The surface this binder covered was a patch of β-strands and neighboring loops, where two arginines and a few polar side chains lay among methionines, isoleucines and other nonpolar residues. It belonged to the PTS glucose/sucrose transporter subunit IIB from Actinomycetes.

The target sequence, possibly one domain of the full protein: MADDRPEKILAALGGVDNVVEIEGCITRLRCELEDTSLVDEAALKAAGAMGVVKMGSAVQVIVGPEADTIASDIEDLM

The starting design, an 81-residue minibinder: SRAKLERVRAKLNRLFREIPDDESLQVYRVDLNMIADEVARAERKFKQGMSERRFNRLMDDVNDALDRIGAELDAWRAANA

Here is the predicted structure of the unmutated complex.
């Protein structure tokens, strides 16, 4: 796999130890995190994210139509 | 299938109309545009032979995503009243 977006996004979310759950939802990665303050929004945008929405412990990363594929690839790294 | 599509379209139109004019909410406009594109793409695939079951599931998933965006905008309004 030549696409390194999954690795970059996972690192920007605080790494495997910070990510409780991640799933794709149409255009968003829905992320449940241990500590949302570890989210590096600039790194997410550098990895190709179009935006980040934080709501309590839930963080959603807008990635576009490949969300399900990216989520699956991240789950494989965990 | 047609009813689920119409429900999704109505929610999209309402959300576009109701987003407050605030810079912090631009991410929602971007997201809604991408969701609208995905709905249009799904409708084309349905006309080209995508199964009704697969199409209905996608519309349900989009409906849930739109409900989440609506709840997020409601929370923003409550915090910025």

All the structures and effects described here came from computational models, and none was checked at the bench.

The binder met the target with its second and third helices. On helix 2, V27, V30 and M34 made mostly nonpolar contacts, while D31 and E38 lay against target loops. Helix 3 presented R68 and E72 to the strands. Each round made one binder mutation in the incumbent, meaning the best design so far.

Round 1 changed D to V at position 31, where the aspartate hydrogen-bonded to target T27, formed a salt bridge with target R28 and rested against target I62. Predicted binding was reduced, and the variant could not be placed reliably on the target. Valine can make neither polar interaction, which probably accounted for the loss.

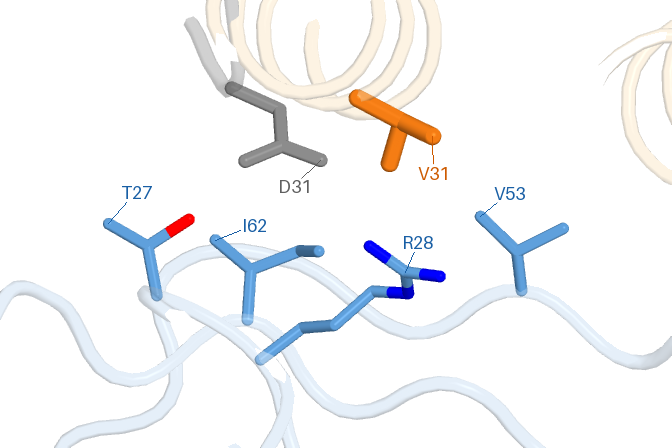
D to V at position 31, with the old side chain in gray, the new one in orange, and target T27, R28, V53 and I62 in blue. Here and below, any dashes link polar atoms that lie close in one sampled model; the description keeps to bonds found in a majority of the models.

Round 2 tried E to R at position 72. This helix 3 glutamate also paired with target R28, besides touching target M55 and hydrogen-bonding to target Q60. The calculation disfavored the mutation and gave no dependable binding mode. Reversing the charge presumably turned an attraction to R28 into a repulsion.

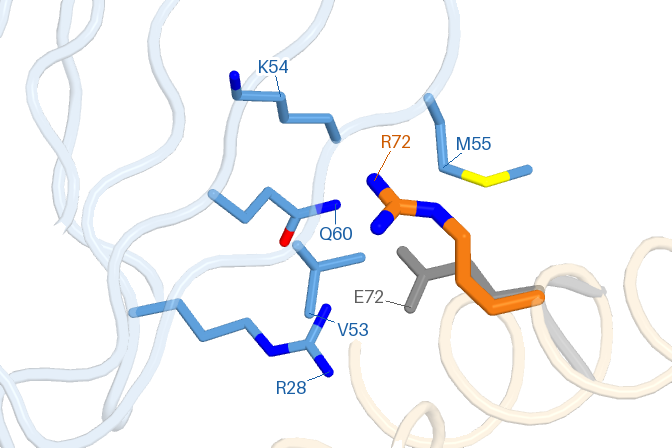
E to R at position 72, overlaid on the incumbent's pose, with target R28, V53, K54, M55 and Q60.

In round 3 the mutation was E to N at position 38, whose side chain lay against target I26 and P65. The variant was a poorer predicted binder, with an uncertain placement. Glutamate can pack through its methylene groups, and the shorter asparagine may have failed to reach these loop residues.

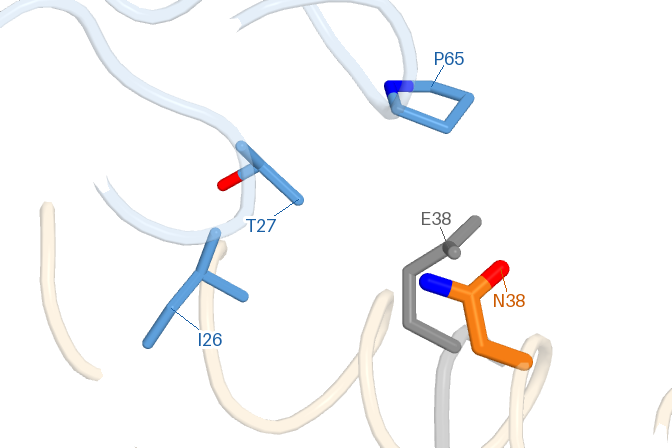
E to N at position 38, near target I26, T27 and P65.

Round 4 changed D to R at position 61, a helix 3 residue that only grazed target I26. Predicted affinity was lower, and no reliable complex emerged. So faint a contact explained little, although an added positive charge may have been unwelcome near an arginine-bearing surface.

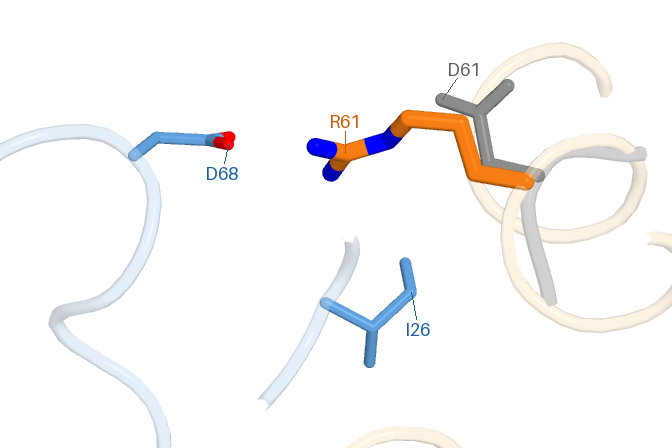
D to R at position 61, overlaid on the incumbent's pose, with target I26 and D68.

Next door, round 5 tested V to A at position 62, also in light contact with target I26. This was predicted to weaken binding, and the binder's position became unclear. Trimming the valine might have removed some nonpolar cover from I26 or loosened the binder's own packing.

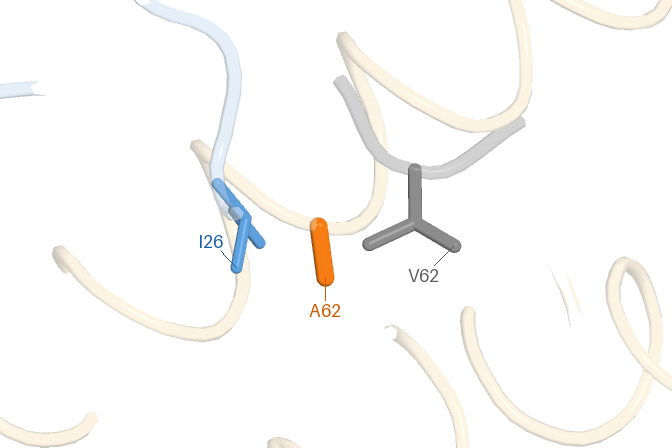
V to A at position 62, beside target I26.

Round 6 made D to N at position 31, replacing the aspartate that engaged target T27, R28 and I62. Predicted affinity fell, and there was no trustworthy geometry to inspect. Asparagine keeps roughly the same size and can still hydrogen-bond, so the result suggested that the negative charge itself mattered.

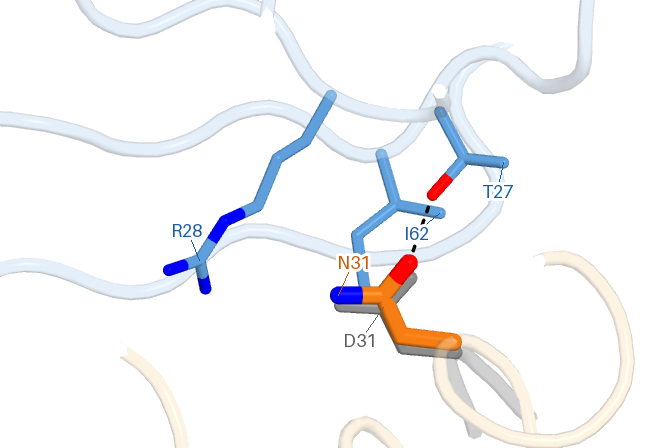
D to N at position 31, with target T27, R28 and I62.

Round 7 changed S to L at position 24, a helix 2 site with no consistent target contact. The mutation was disfavored by the calculation, which did not settle on a binding mode. The contacts offered no explanation.

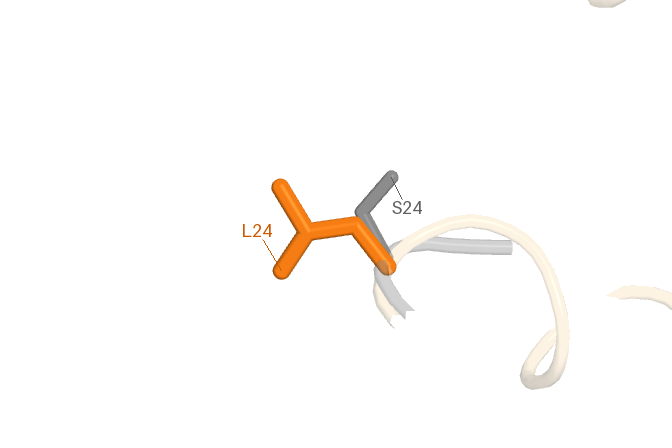
S to L at position 24, with no target residue near enough to show.

Round 8 tried L to M at position 58, where the helix 3 leucine brushed target I26. The result was a poorer predicted binder that could not be positioned with confidence. A more flexible side chain may have packed less well, but the evidence for any cause was thin.

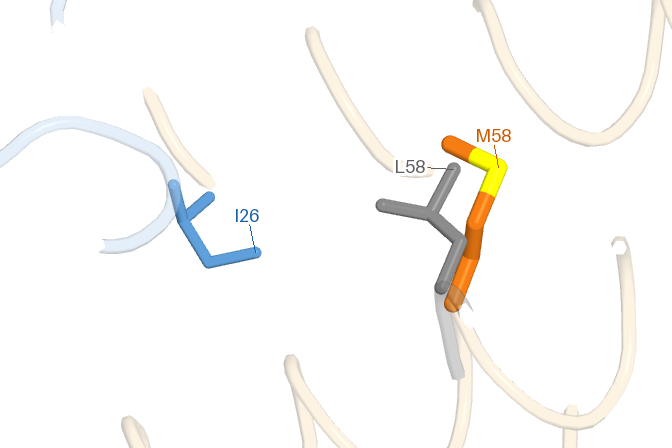
L to M at position 58, near target I26.

Round 9 changed R to Q at position 68, where the binder's arginine sat close to another positive charge, target R30. Predicted binding was improved, and this variant became the incumbent. The glutamine made only glancing contact with target R28, M55 and Q60, while binder V27 lost its contact with target G51. With so little new packing, relief of charge repulsion was the likeliest reason for the gain.

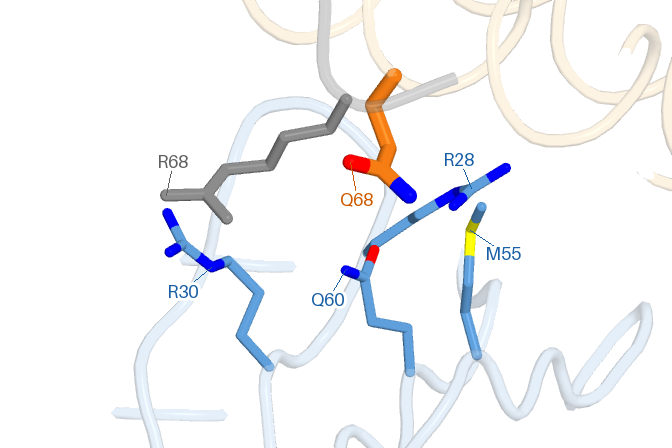
R to Q at position 68, among target R28, R30, M55 and Q60.

With Q68 in place, round 10 tested D to N at position 61, at the edge of target I26. Predicted binding was essentially unchanged, so the incumbent stayed. The asparagine touched I26 just as lightly, and binder V27 gained packing against target I62. Unlike at position 31, the negative charge here seemed dispensable.

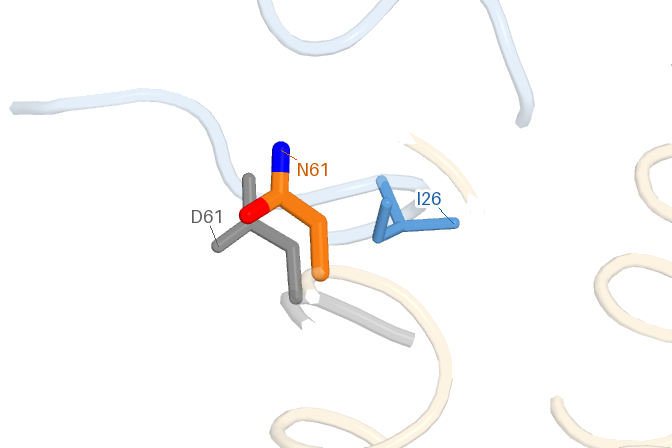
D to N at position 61, beside target I26.

Round 11 made A to V at position 65, where the helix 3 alanine scarcely reached target I26. Predicted affinity was higher, and the valine was carried forward alongside Q68. It nestled against target C25 and I26, and binder D61 now packed against I26 too. The two extra methyl groups plausibly filled a small nonpolar gap.

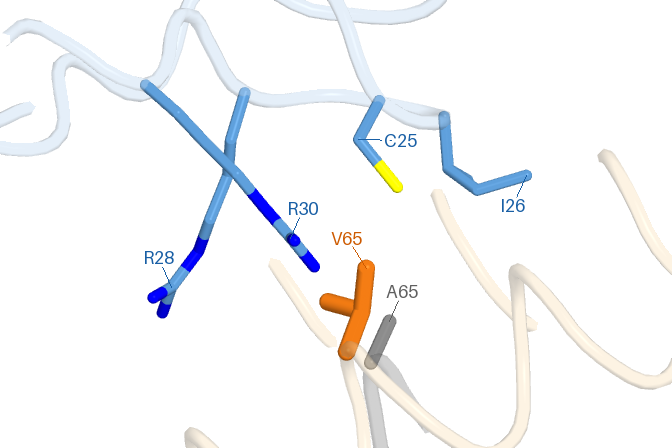
A to V at position 65, with target C25, I26, R28 and R30.

Round 12 applied E to R at position 72 to the new incumbent, in which the glutamate bridged to target R28 and lay against target V53 and M55. Predicted binding was sharply reduced. The arginine gave up those contacts and merely skimmed target K54. Binder Q68 gained contact with target M55, but binder D61 and V65 both lost their packing on target I26, suggesting that the charge reversal disturbed the seating of helix 3.

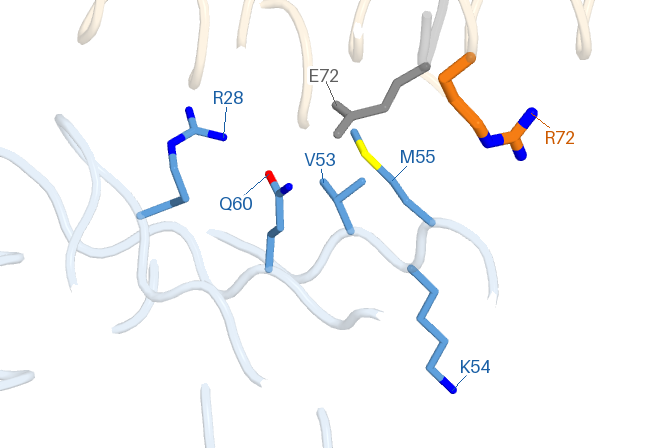
E to R at position 72, with target R28, V53, K54, M55 and Q60.

Round 13 changed D to E at position 64, a helix 3 residue without a persistent target contact. Predicted affinity stayed about level, and the mutation was not kept. The longer side chain did form a salt bridge with target R30. Perhaps the cost of shedding water and ordering two flexible side chains cancelled the attraction.

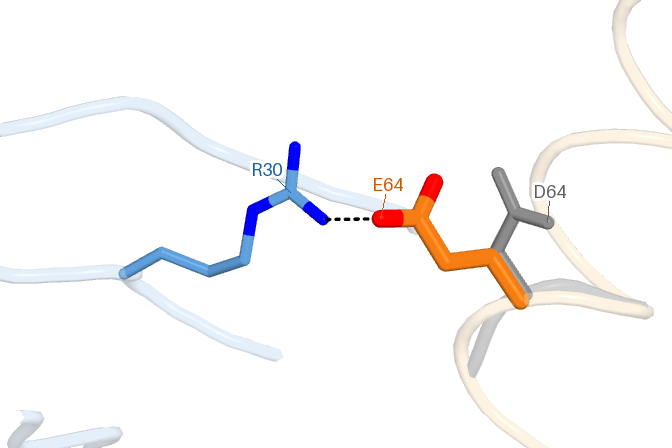
D to E at position 64, with target R30.

Round 14 tried V to Y at position 65, where the valine sat against target C25 and I26. The calculation disfavored it. Tyrosine contacted target I26 and R28 and hydrogen-bonded to target T27 and R28, and binder V27 picked up target I62. However, binder D61 and V62 lost their packing against target I26, as did binder E72 against target V53. The ring was probably too bulky, making its own contacts at its neighbors' expense.

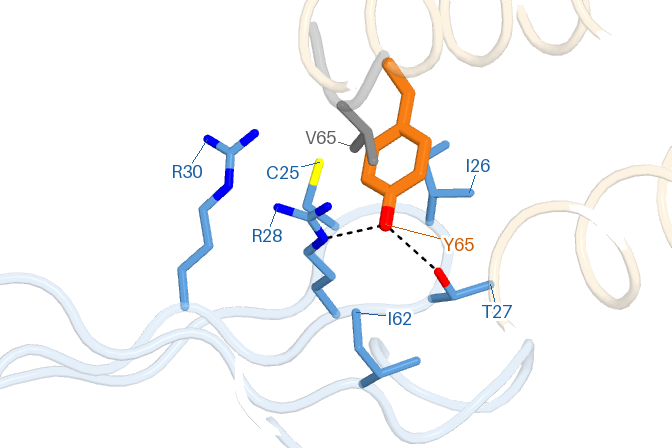
V to Y at position 65, among target C25, I26, T27, R28, R30 and I62.

Round 15 changed D to F at position 31, where the aspartate still held its hydrogen bond to target T27, salt bridge to target R28 and contact with target I62. The variant was a far poorer predicted binder, with no well-defined placement. Phenylalanine likely crowded the site while supplying neither polar interaction.

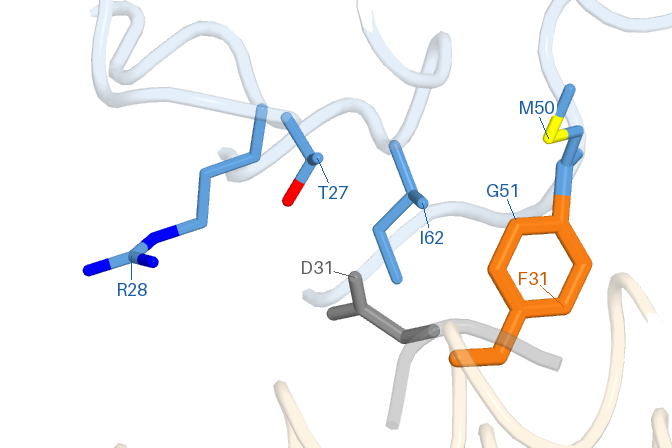
D to F at position 31, with target T27, R28, M50, G51 and I62.

Round 16 tested D to W at position 31, starting from the same three contacts. Predicted affinity was much lower, and the complex was again uncertain. Tryptophan can donate a hydrogen bond, but its large, neutral ring apparently could not stand in for a carboxylate.

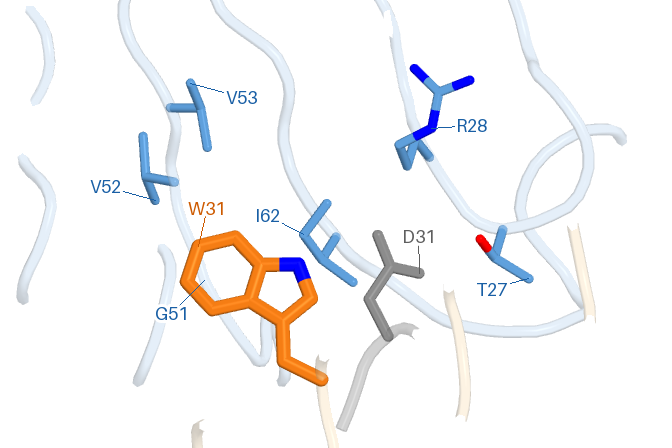
D to W at position 31, with target T27, R28, G51, V52, V53 and I62.

Round 17 revisited D to N at position 61, now that the aspartate rested more fully against target I26. The calculation showed no real preference, and the aspartate stayed. Asparagine packed against both target C25 and I26, consistent with a position that accepted a small side chain whether acidic or neutral.

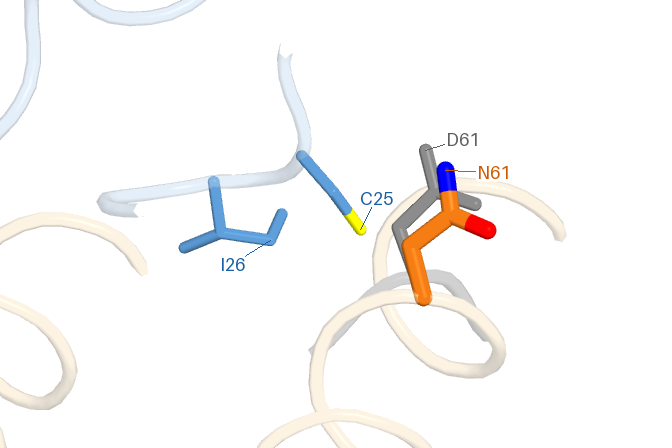
D to N at position 61, beside target C25 and I26.

Round 18 made D to E at position 31, exchanging the aspartate that contacted target T27, R28 and I62. This was predicted to strengthen binding greatly, and the variant became the incumbent. Glutamate retained the hydrogen bond, the salt bridge and the I62 contact, and added packing against T27. Nearby, binder M34 traded its contacts with target T27 and G64 for one with target P65. The extra methylene may have let the carboxylate reach its partners with better geometry while helix 2 settled more comfortably.

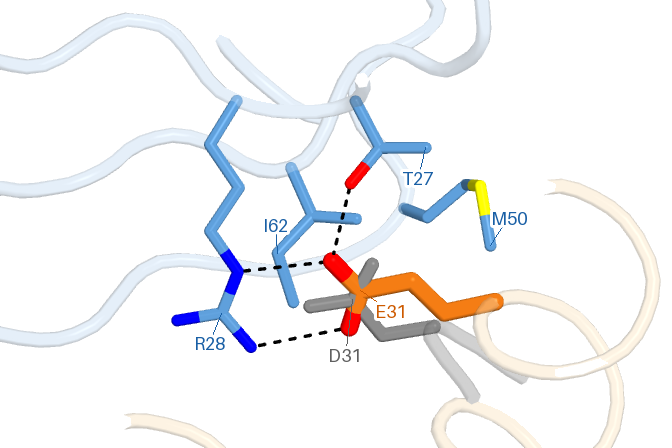
D to E at position 31, with target T27, R28, M50 and I62.

The best design overall therefore carried R to Q at position 68, A to V at position 65 and D to E at position 31. It was a far better predicted binder than the start, and its interface was modelled with confidence.

Its sequence: SRAKLERVRAKLNRLFREIPDDESLQVYRVELNMIADEVARAERKFKQGMSERRFNRLMDDVNDVLDQIGAELDAWRAANA

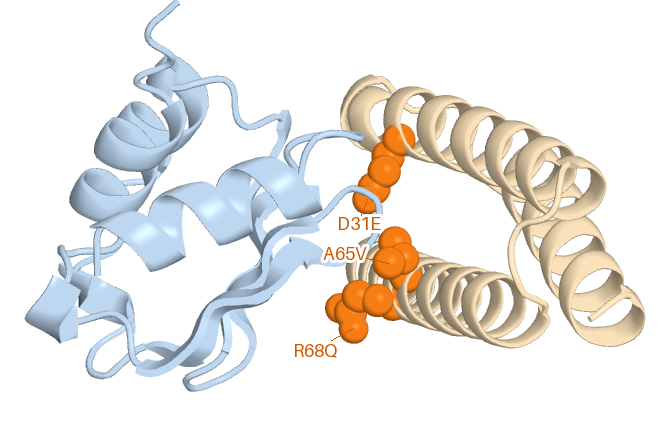
The final complex, with the target in pale blue, the binder in pale orange and the side chains that differ from the start as orange spheres.

For this target, the predictions favored two acidic binder residues paired with target R28, one from each helix. At position 31, glutamate did much better than aspartate, and every neutral replacement tried did worse. At position 72, glutamate was preferred to arginine in both backgrounds. At position 68, near target R30, neutral glutamine was also preferred to arginine, although adding a salt bridge to R30 from position 64 brought no clear benefit.

Around those charges, the predictions favored close packing by side chains of modest size. Valine at position 65 suited target C25 and I26 better than alanine or tyrosine, supported by binder V62 and by either D or N at position 61. In the final model, binder V27, V30 and M34 covered target M50, though these three were never varied, and binder M34 and E38 lay against target P65. The calculations also favored keeping binder S24, E38, L58 and V62 over the one alternative tried for each. The main things they argued against were arginine at positions 61, 68 and 72, loss of the negative charge at position 31, and aromatic bulk at positions 31 and 65.